Researcher: The target is the archaeal 50S ribosomal protein L14e: MIDAGRVCTKKTGRDTGERCVIINVLDDTFVEIVTKGRKQARKVNISHLVPLDQTVDPKSEEQIKAALSTA

The starting antibody Fv, numbered sequentially along each chain, is: VH: EVQLVESGGGLVQPGGSLRLSCAASGFDDDDDRVHWVRQAPGKGLEWVAYIFMDGSVKSYADSVKGRFTISADTSKNTAYLQMNSLRAEDTAVYYCARLVTTVFEDSGIETVTELGYWGQGTLVTVSS VL: DIQMTQSPSSLSASVGDRVTITCRASQSILSYLAWYQQKPGKAPKLLIYSASSLQSGVPSRFSGSRSGTDFTLTISSLQPEDFATYYCQQNINARLTFGQGTKVEIK

Here is the predicted structure of the unmutated complex.
Amino acid sequence: MIDAGRVCTKKTGRDTGERCVIINVLDDTFVEIVTKGRKQARKVNISHLVPLDQTVDPKSEEQIKAALSTA
Amino acid sequence: EVQLVESGGGLVQPGGSLRLSCAASGFDDDDDRVHWVRQAPGKGLEWVAYIFMDGSVKSYADSVKGRFTISADTSKNTAYLQMNSLRAEDTAVYYCARLVTTVFEDSGIETVTELGYWGQGTLVTVSS
Amino acid sequence: DIQMTQSPSSLSASVGDRVTITCRASQSILSYLAWYQQKPGKAPKLLIYSASSLQSGVPSRFSGSRSGTDFTLTISSLQPEDFATYYCQQNINARLTFGQGTKVEIK
């Protein structure tokens, strides 16, 4: 499911497998995510993401940091 | 200094058209989304539409879909709302608004954005 | 669409009173809830973001809280300048919605 607070991994690109958190759903095609390596939110195509069975509250710094910090 | 200035409001007959503009200045945030929110006389706030300034994402309220078109010109830092087939119920003050972005102080991770910058509004009156 | 039900629609209170306004979302919106103040003839002003975070420059007598899909704006000690209409607004998805507003009148 693609929703705000969803933890995902990136499907393609140089950062394949990198964990991210969806902080905004923009439309049926685009969301904004944050990652450990890129703290500013950026617009990405939903098709480039693999949703995980984990959600966090994007308003909680502790939860976002924990979600992004896995080895 | 961040400022948003709406323009283009006025009196128009039903079935007519108007184009509203939202010009931004002094903006040093990299948020490039513009929202339009309207308020009929004596009524509450109603979201109308938004656009990313690069044109990549647009969304409309059901009440205006098919009649209003939102667009943007990044070179002028201006968003436009083309309103066609106007009806009496479109009579309202139209505000443009932009997001304020905050980051978590400790990590610097961007947090949620809200409508923190508002213009003073432009009145649209649709009357015979 | 996500419906925001705000109550009361109006209230009268005296300077110094504690005022509570509530907003209920029709489904989960996490903490994606803002509160705005609007005075007659003026644009709305952001008071609270992320359900409970105070916007810069807003007096500390304003606070917000969340319990599930129920959200509360509290003014701990009402001041004359707090006469206004207050709106909640969700932004968890692309289709923003506002509550219908609460008019606060100073008795």

Modeller: All structures and binding outcomes here are computed, not measured.

Researcher: Is the variant with D to G at VH position 106, in CDR-H3, predicted to bind less well than the starting template?

Modeller: No, about as well. VH D106 forms a salt bridge with the target's K65 but also sits near the like charge of its E61. Glycine only grazes E61, so an attraction and a repulsion disappear together and may cancel. The template stays.

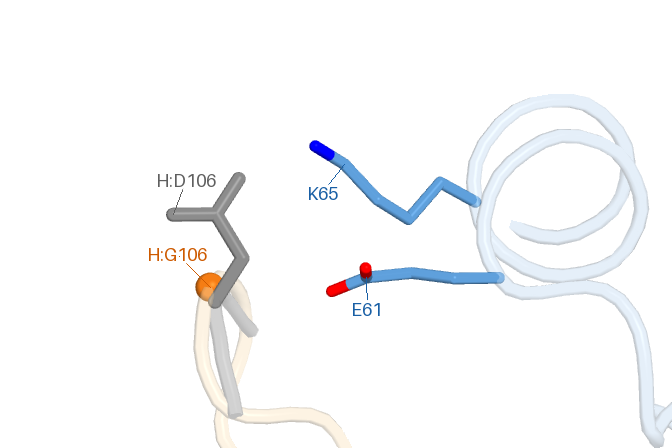
VH D to G at position 106 with target E61 and K65, the old side chain gray, the new one orange and target residues blue. Dashes in these pictures mark polar contacts in a single prediction; only those that persist from model to model count as bonds in the text.

Researcher: Can V to P at VH position 112, also in CDR-H3, be regarded as beneficial?

Modeller: Yes, it is predicted to be, and it enters the template. Valine packs against target K59, whereas proline lightly brushes I23, N24, E32 and A41. VH E110 gains hydrogen bonds to target Q40 and the A41 backbone, and the VH D106 backbone bonds to E61, though VH S107 and I109 lose some packing. Proline restricts the backbone, so it may favor a loop shape that suits these bonds.

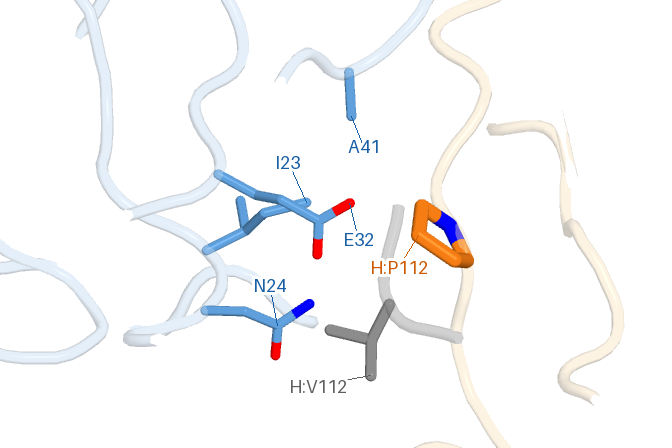
VH V to P at position 112, the old binder laid onto the new pose, with target I23, N24, E32 and A41.

Researcher: Does S to R at VH position 107 push the predicted affinity up or down?

Modeller: Down, so the template keeps serine. Its side chain and backbone both hydrogen-bond to target E61, and it rests against K65. Arginine could in principle pair with a glutamate, yet it merely skims E61, K36 and K39. A short polar group seems to fit better than a long positive one among these lysines.

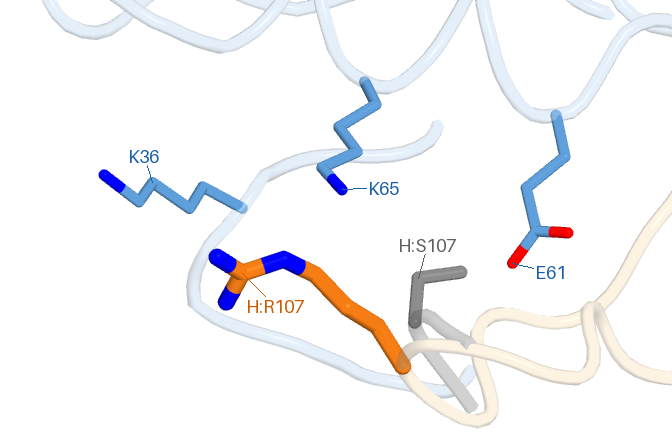
VH S to R at position 107 with target K36, E61 and K65.

Researcher: Could F to W at VH position 52, in CDR-H2, give a tighter hold?

Modeller: No, the modelled hold stays similar, and phenylalanine remains. Both rings lie against the target's hydrophobic L26. Tryptophan also reaches E32 and K43, so there is room for it, but the added contact brings no evident gain.

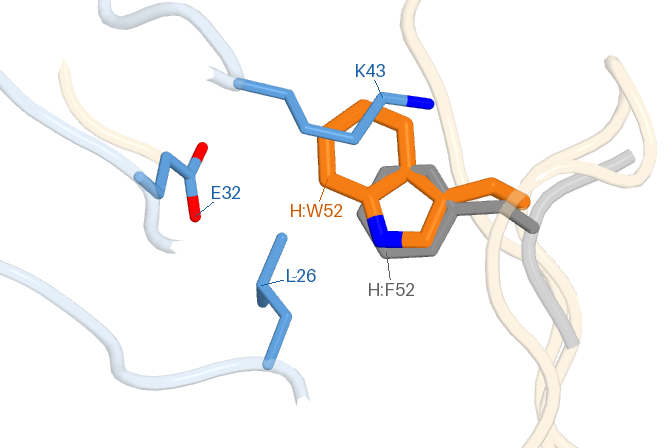
VH F to W at position 52 with target L26, E32 and K43.

Researcher: With F to S at VH position 104, does the design bind less well than the template?

Modeller: Yes, less well in the prediction, so the change is dropped. Phenylalanine packs against target K59 and E61. Serine makes its own hydrogen bond to E61, but VH D106 and S107 lose theirs. The ring probably helps seat this stretch of CDR-H3.

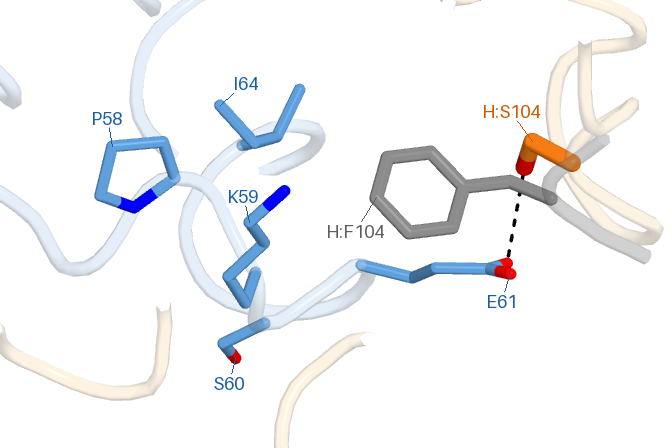
VH F to S at position 104 with target P58, K59, S60, E61 and I64.

Researcher: Is N to G at VL position 93, in CDR-L3, beneficial for engaging the target?

Modeller: No, it is predicted to be inconsequential and is not kept. Either residue makes only glancing contact with target V25, so the amide appears dispensable. VL Y32 loses its packing against target I23 at no apparent cost.

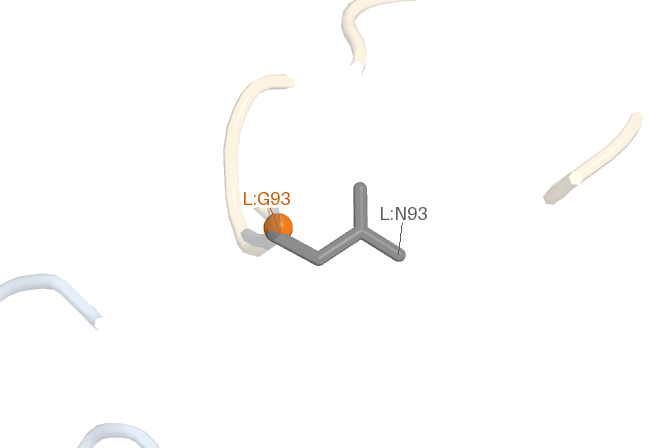
VL N to G at position 93, with no target residue near enough to draw.

Researcher: I'd welcome your opinion on whether Y to W at VL position 32, in CDR-L1, moves affinity up or down.

Modeller: Sharply down, as computed, and tyrosine stays. It nestles among target A4, I23, P58 and K59 and hydrogen-bonds to the I23 backbone. Tryptophan is bulkier and lacks the hydroxyl, either of which could matter, but the variant yields no reliable bound structure, so the cause is uncertain.

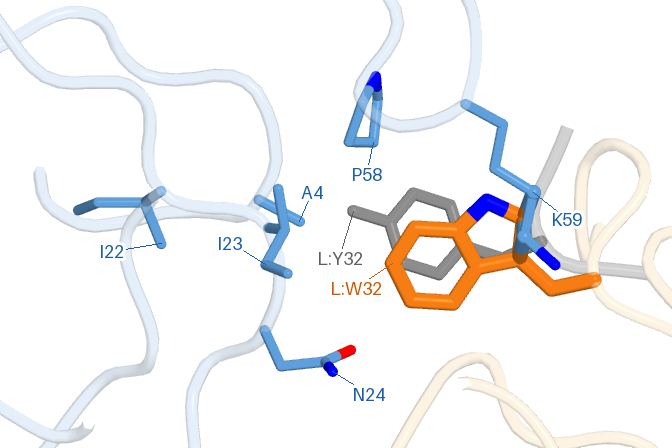
VL Y to W at position 32 with target A4, I22, I23, N24, P58 and K59.

Researcher: Could Y to Q at that same VL position tighten the hold?

Modeller: No, the predicted hold is far looser, and the template is unchanged. Glutamine touches and hydrogen-bonds to target K59 but gives up A4, I23 and P58. VL L30, S31 and R66 also lose interactions with target D57. A slim amide apparently cannot fill the ring's place or support its neighbors.

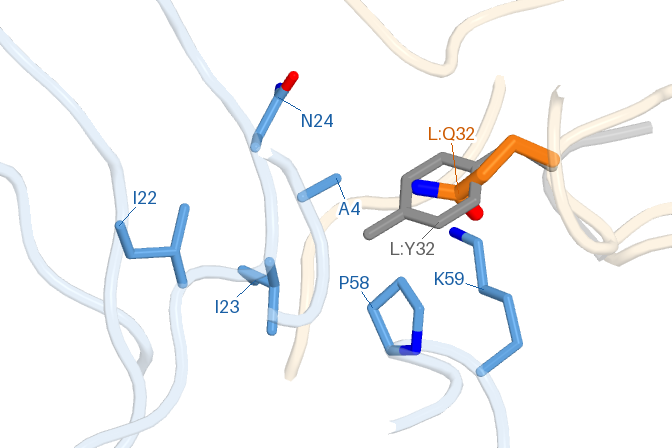
VL Y to Q at position 32 with target A4, I22, I23, N24, P58 and K59.

Researcher: Does S to Y at VL position 50, in CDR-L2, make the design bind less well?

Modeller: Yes, it is expected to, so serine stays. Both residues pack against target K59, but with tyrosine, VL L30 loses its packing on target D57 and VL S31 its hydrogen bonds there. The larger side chain may nudge the light chain out of position.

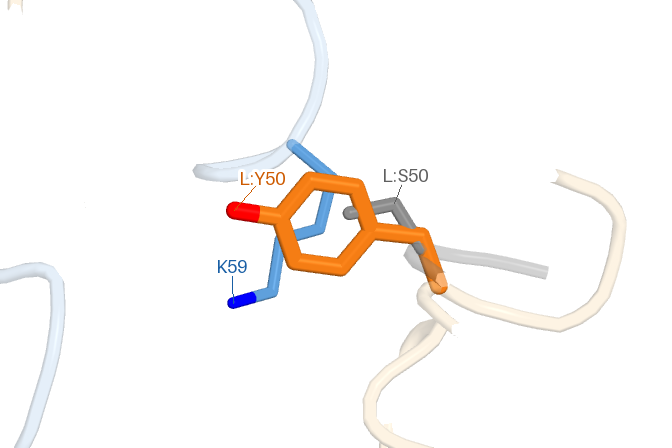
VL S to Y at position 50 with target K59.

Researcher: Can Y to L at VH position 50, in CDR-H2, be counted as beneficial?

Modeller: No, it makes little predicted difference and is left out. Tyrosine hydrogen-bonds to the backbone of target L26, while leucine has no lasting contact. A new bond from the VL N91 backbone to target N24 may compensate, or the tyrosine's bond may simply contribute little.

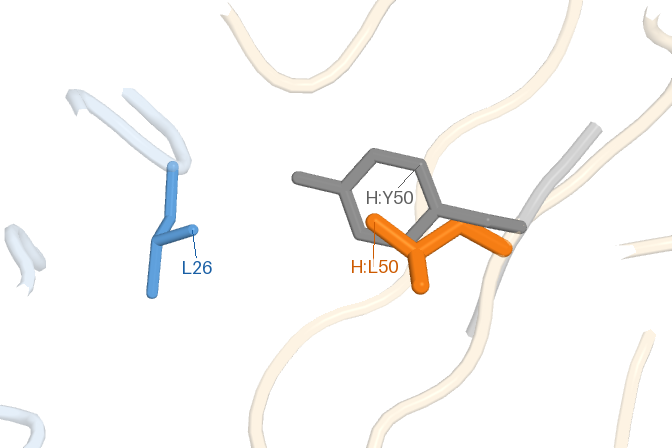
VH Y to L at position 50 with target L26.

Researcher: Which way does L to H at VL position 30, in CDR-L1, push affinity?

Modeller: Down in the model, so leucine is retained. It packs against target D57. Histidine does too, and adds P58 and a hydrogen bond to the A4 backbone, while VH E110 loses its bond to target Q40 and rearranges at A41. These contacts do not clearly explain the drop.

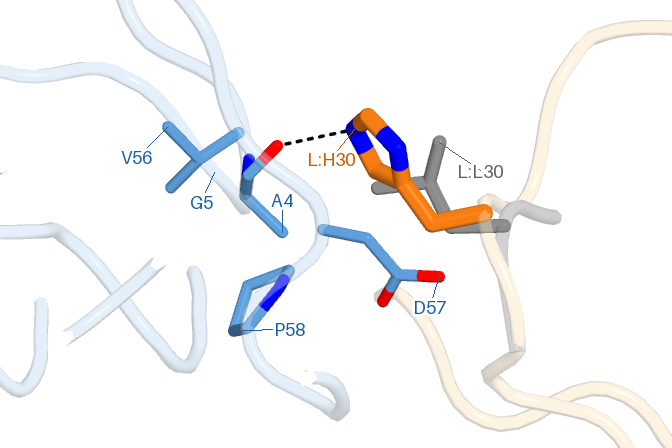
VL L to H at position 30 with target A4, G5, V56, D57 and P58.

Researcher: Might F to T at VH position 52 give a tighter hold?

Modeller: No, a much looser one is predicted, and the change is discarded. Threonine no longer reaches target L26, and VL S31 and R66 lose their bonds to target D57. Since tryptophan is tolerated here, a large hydrophobic face over L26 seems to steady the whole pose.

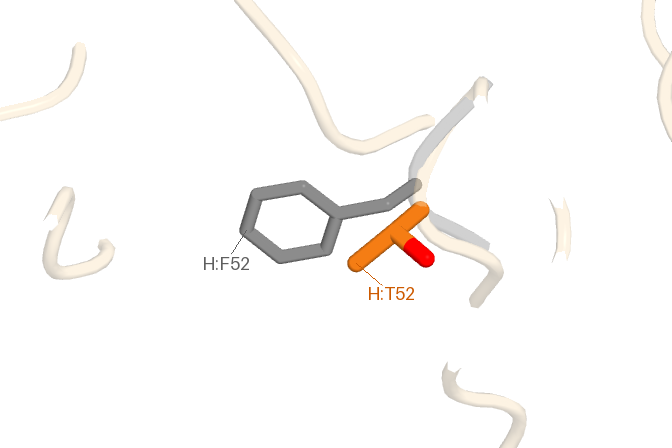
VH F to T at position 52, the old binder laid onto the new pose, with no target residue near enough to draw.

Researcher: Does the variant with N to D at VL position 91, in CDR-L3, bind less well than the template?

Modeller: No, it is predicted to bind better and becomes the template. Both residues only graze target N24, so the benefit looks indirect. VH E114 regains the salt bridge to target K59 that it has in the starting design, and VH D106 packs against K65. Added negative charge may suit this lysine-rich surface, though the aspartate forms no salt bridge with it.

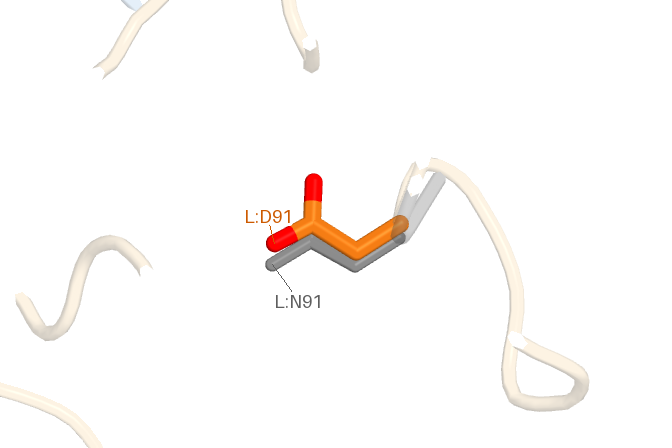
VL N to D at position 91, with no target residue near enough to draw.

Researcher: On this template, is S to Y at VL position 50 beneficial?

Modeller: No, it is computed to be strongly detrimental, so serine stays again. Tyrosine still packs against target K59, as serine does, but the salt bridge from VH E114 to that lysine disappears. On both templates, bulk here seems to disturb nearby polar contacts.

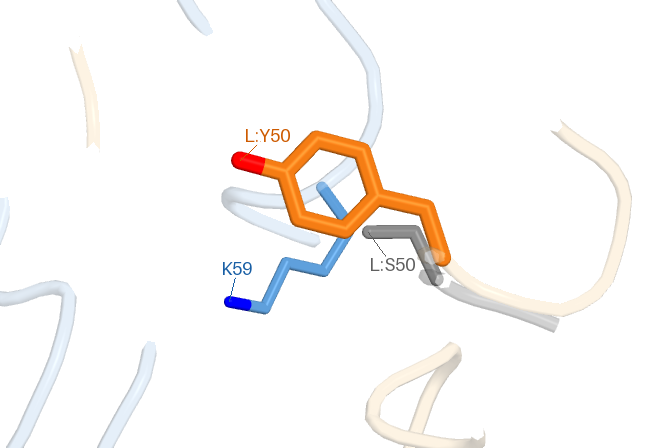
VL S to Y at position 50 with target K59.

Researcher: Do you expect N to F at VL position 93 to send affinity up or down?

Modeller: Far down, by the prediction, and asparagine remains. Its faint contact with target V25 goes, phenylalanine finds no stable partner, and VH V57 loses its packing on target D27. That hardly explains so large a drop. With glycine tolerated earlier, the ring may be unsettling the loop.

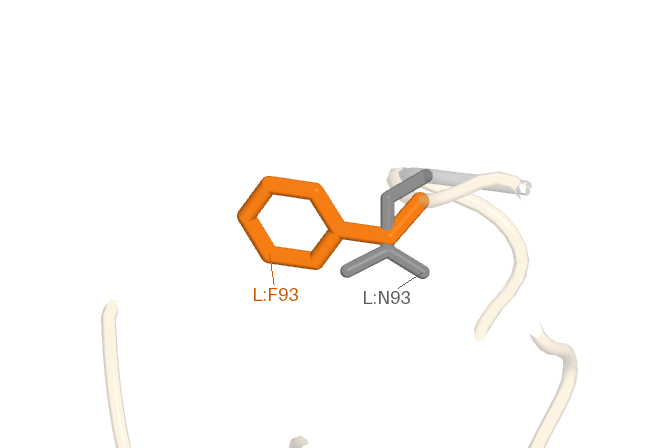
VL N to F at position 93, with no target residue near enough to draw.

Researcher: Could A to D at VL position 94 strengthen the hold?

Modeller: No, the predicted hold is similar, so alanine stays. It brushes target V25 and L26, and aspartate adds only a slight touch on D27. The position seems too peripheral for the charge to matter.

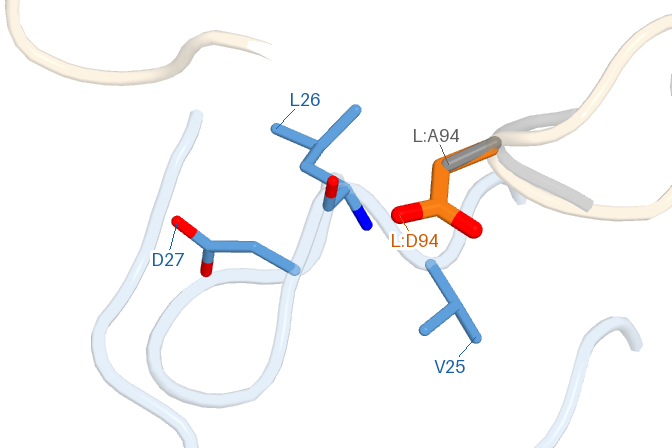
VL A to D at position 94 with target V25, L26 and D27.

Researcher: Does Y to K at VL position 32 leave the design binding less well?

Modeller: Yes, far less well as modelled, so it is not adopted. Lysine keeps the hydrogen bond to the target's I23 backbone and the packing on P58 and K59, and adds a bond to N24. However, it loses A4 and brings a positive charge beside K59, while VL L30 and S31 lose contacts with target D57. Hydrogen bonding alone apparently cannot replace the tyrosine ring.

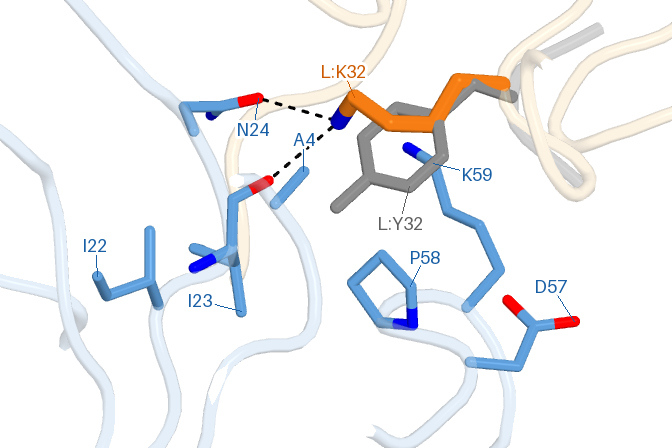
VL Y to K at position 32 with target A4, I22, I23, N24, D57, P58 and K59.

Researcher: Which design comes out best overall?

Modeller: The one carrying V to P at VH position 112 and N to D at VL position 91. It is predicted to bind far better than the start, with a confidently modelled interface: VH: EVQLVESGGGLVQPGGSLRLSCAASGFDDDDDRVHWVRQAPGKGLEWVAYIFMDGSVKSYADSVKGRFTISADTSKNTAYLQMNSLRAEDTAVYYCARLVTTVFEDSGIETPTELGYWGQGTLVTVSS VL: DIQMTQSPSSLSASVGDRVTITCRASQSILSYLAWYQQKPGKAPKLLIYSASSLQSGVPSRFSGSRSGTDFTLTISSLQPEDFATYYCQQDINARLTFGQGTKVEIK

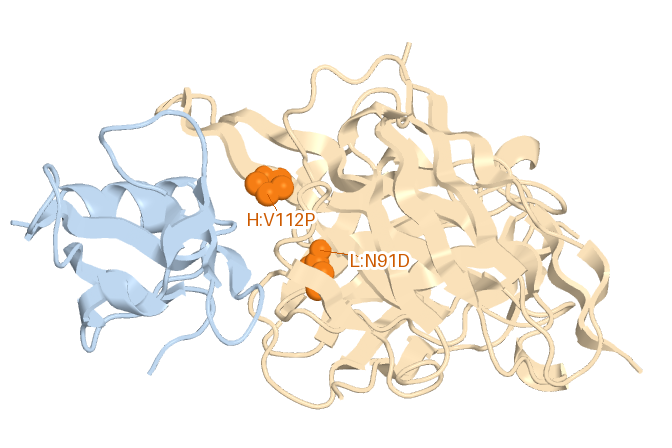
The whole final complex, target pale blue and binder pale orange, with side chains that differ from the start as orange spheres.

Researcher: What does this target want from a binder?

Modeller: The predictions favor aromatic anchors: tyrosine at VL 32 among target A4, P58 and K59, a large ring at VH 52 over L26, and phenylalanine at VH 104 against E61. Around these, they favor serine at VH 107 bonding to target E61, leucine at VL 30 against D57, and a small residue at VL 50 beside K59. Proline at VH 112 and aspartate at VL 91 appear to help indirectly.

The best model also pairs complementary charges: VH R33 with target E32, VH D54 with K43, VH E114 with K59, and VL R66 with D57. VH 50, VH 106 and VL 94 tolerate the changes tried. The predictions argue against shrinking the anchors, placing large rings at VL 50 or 93, and putting positive side chains near the target's lysines.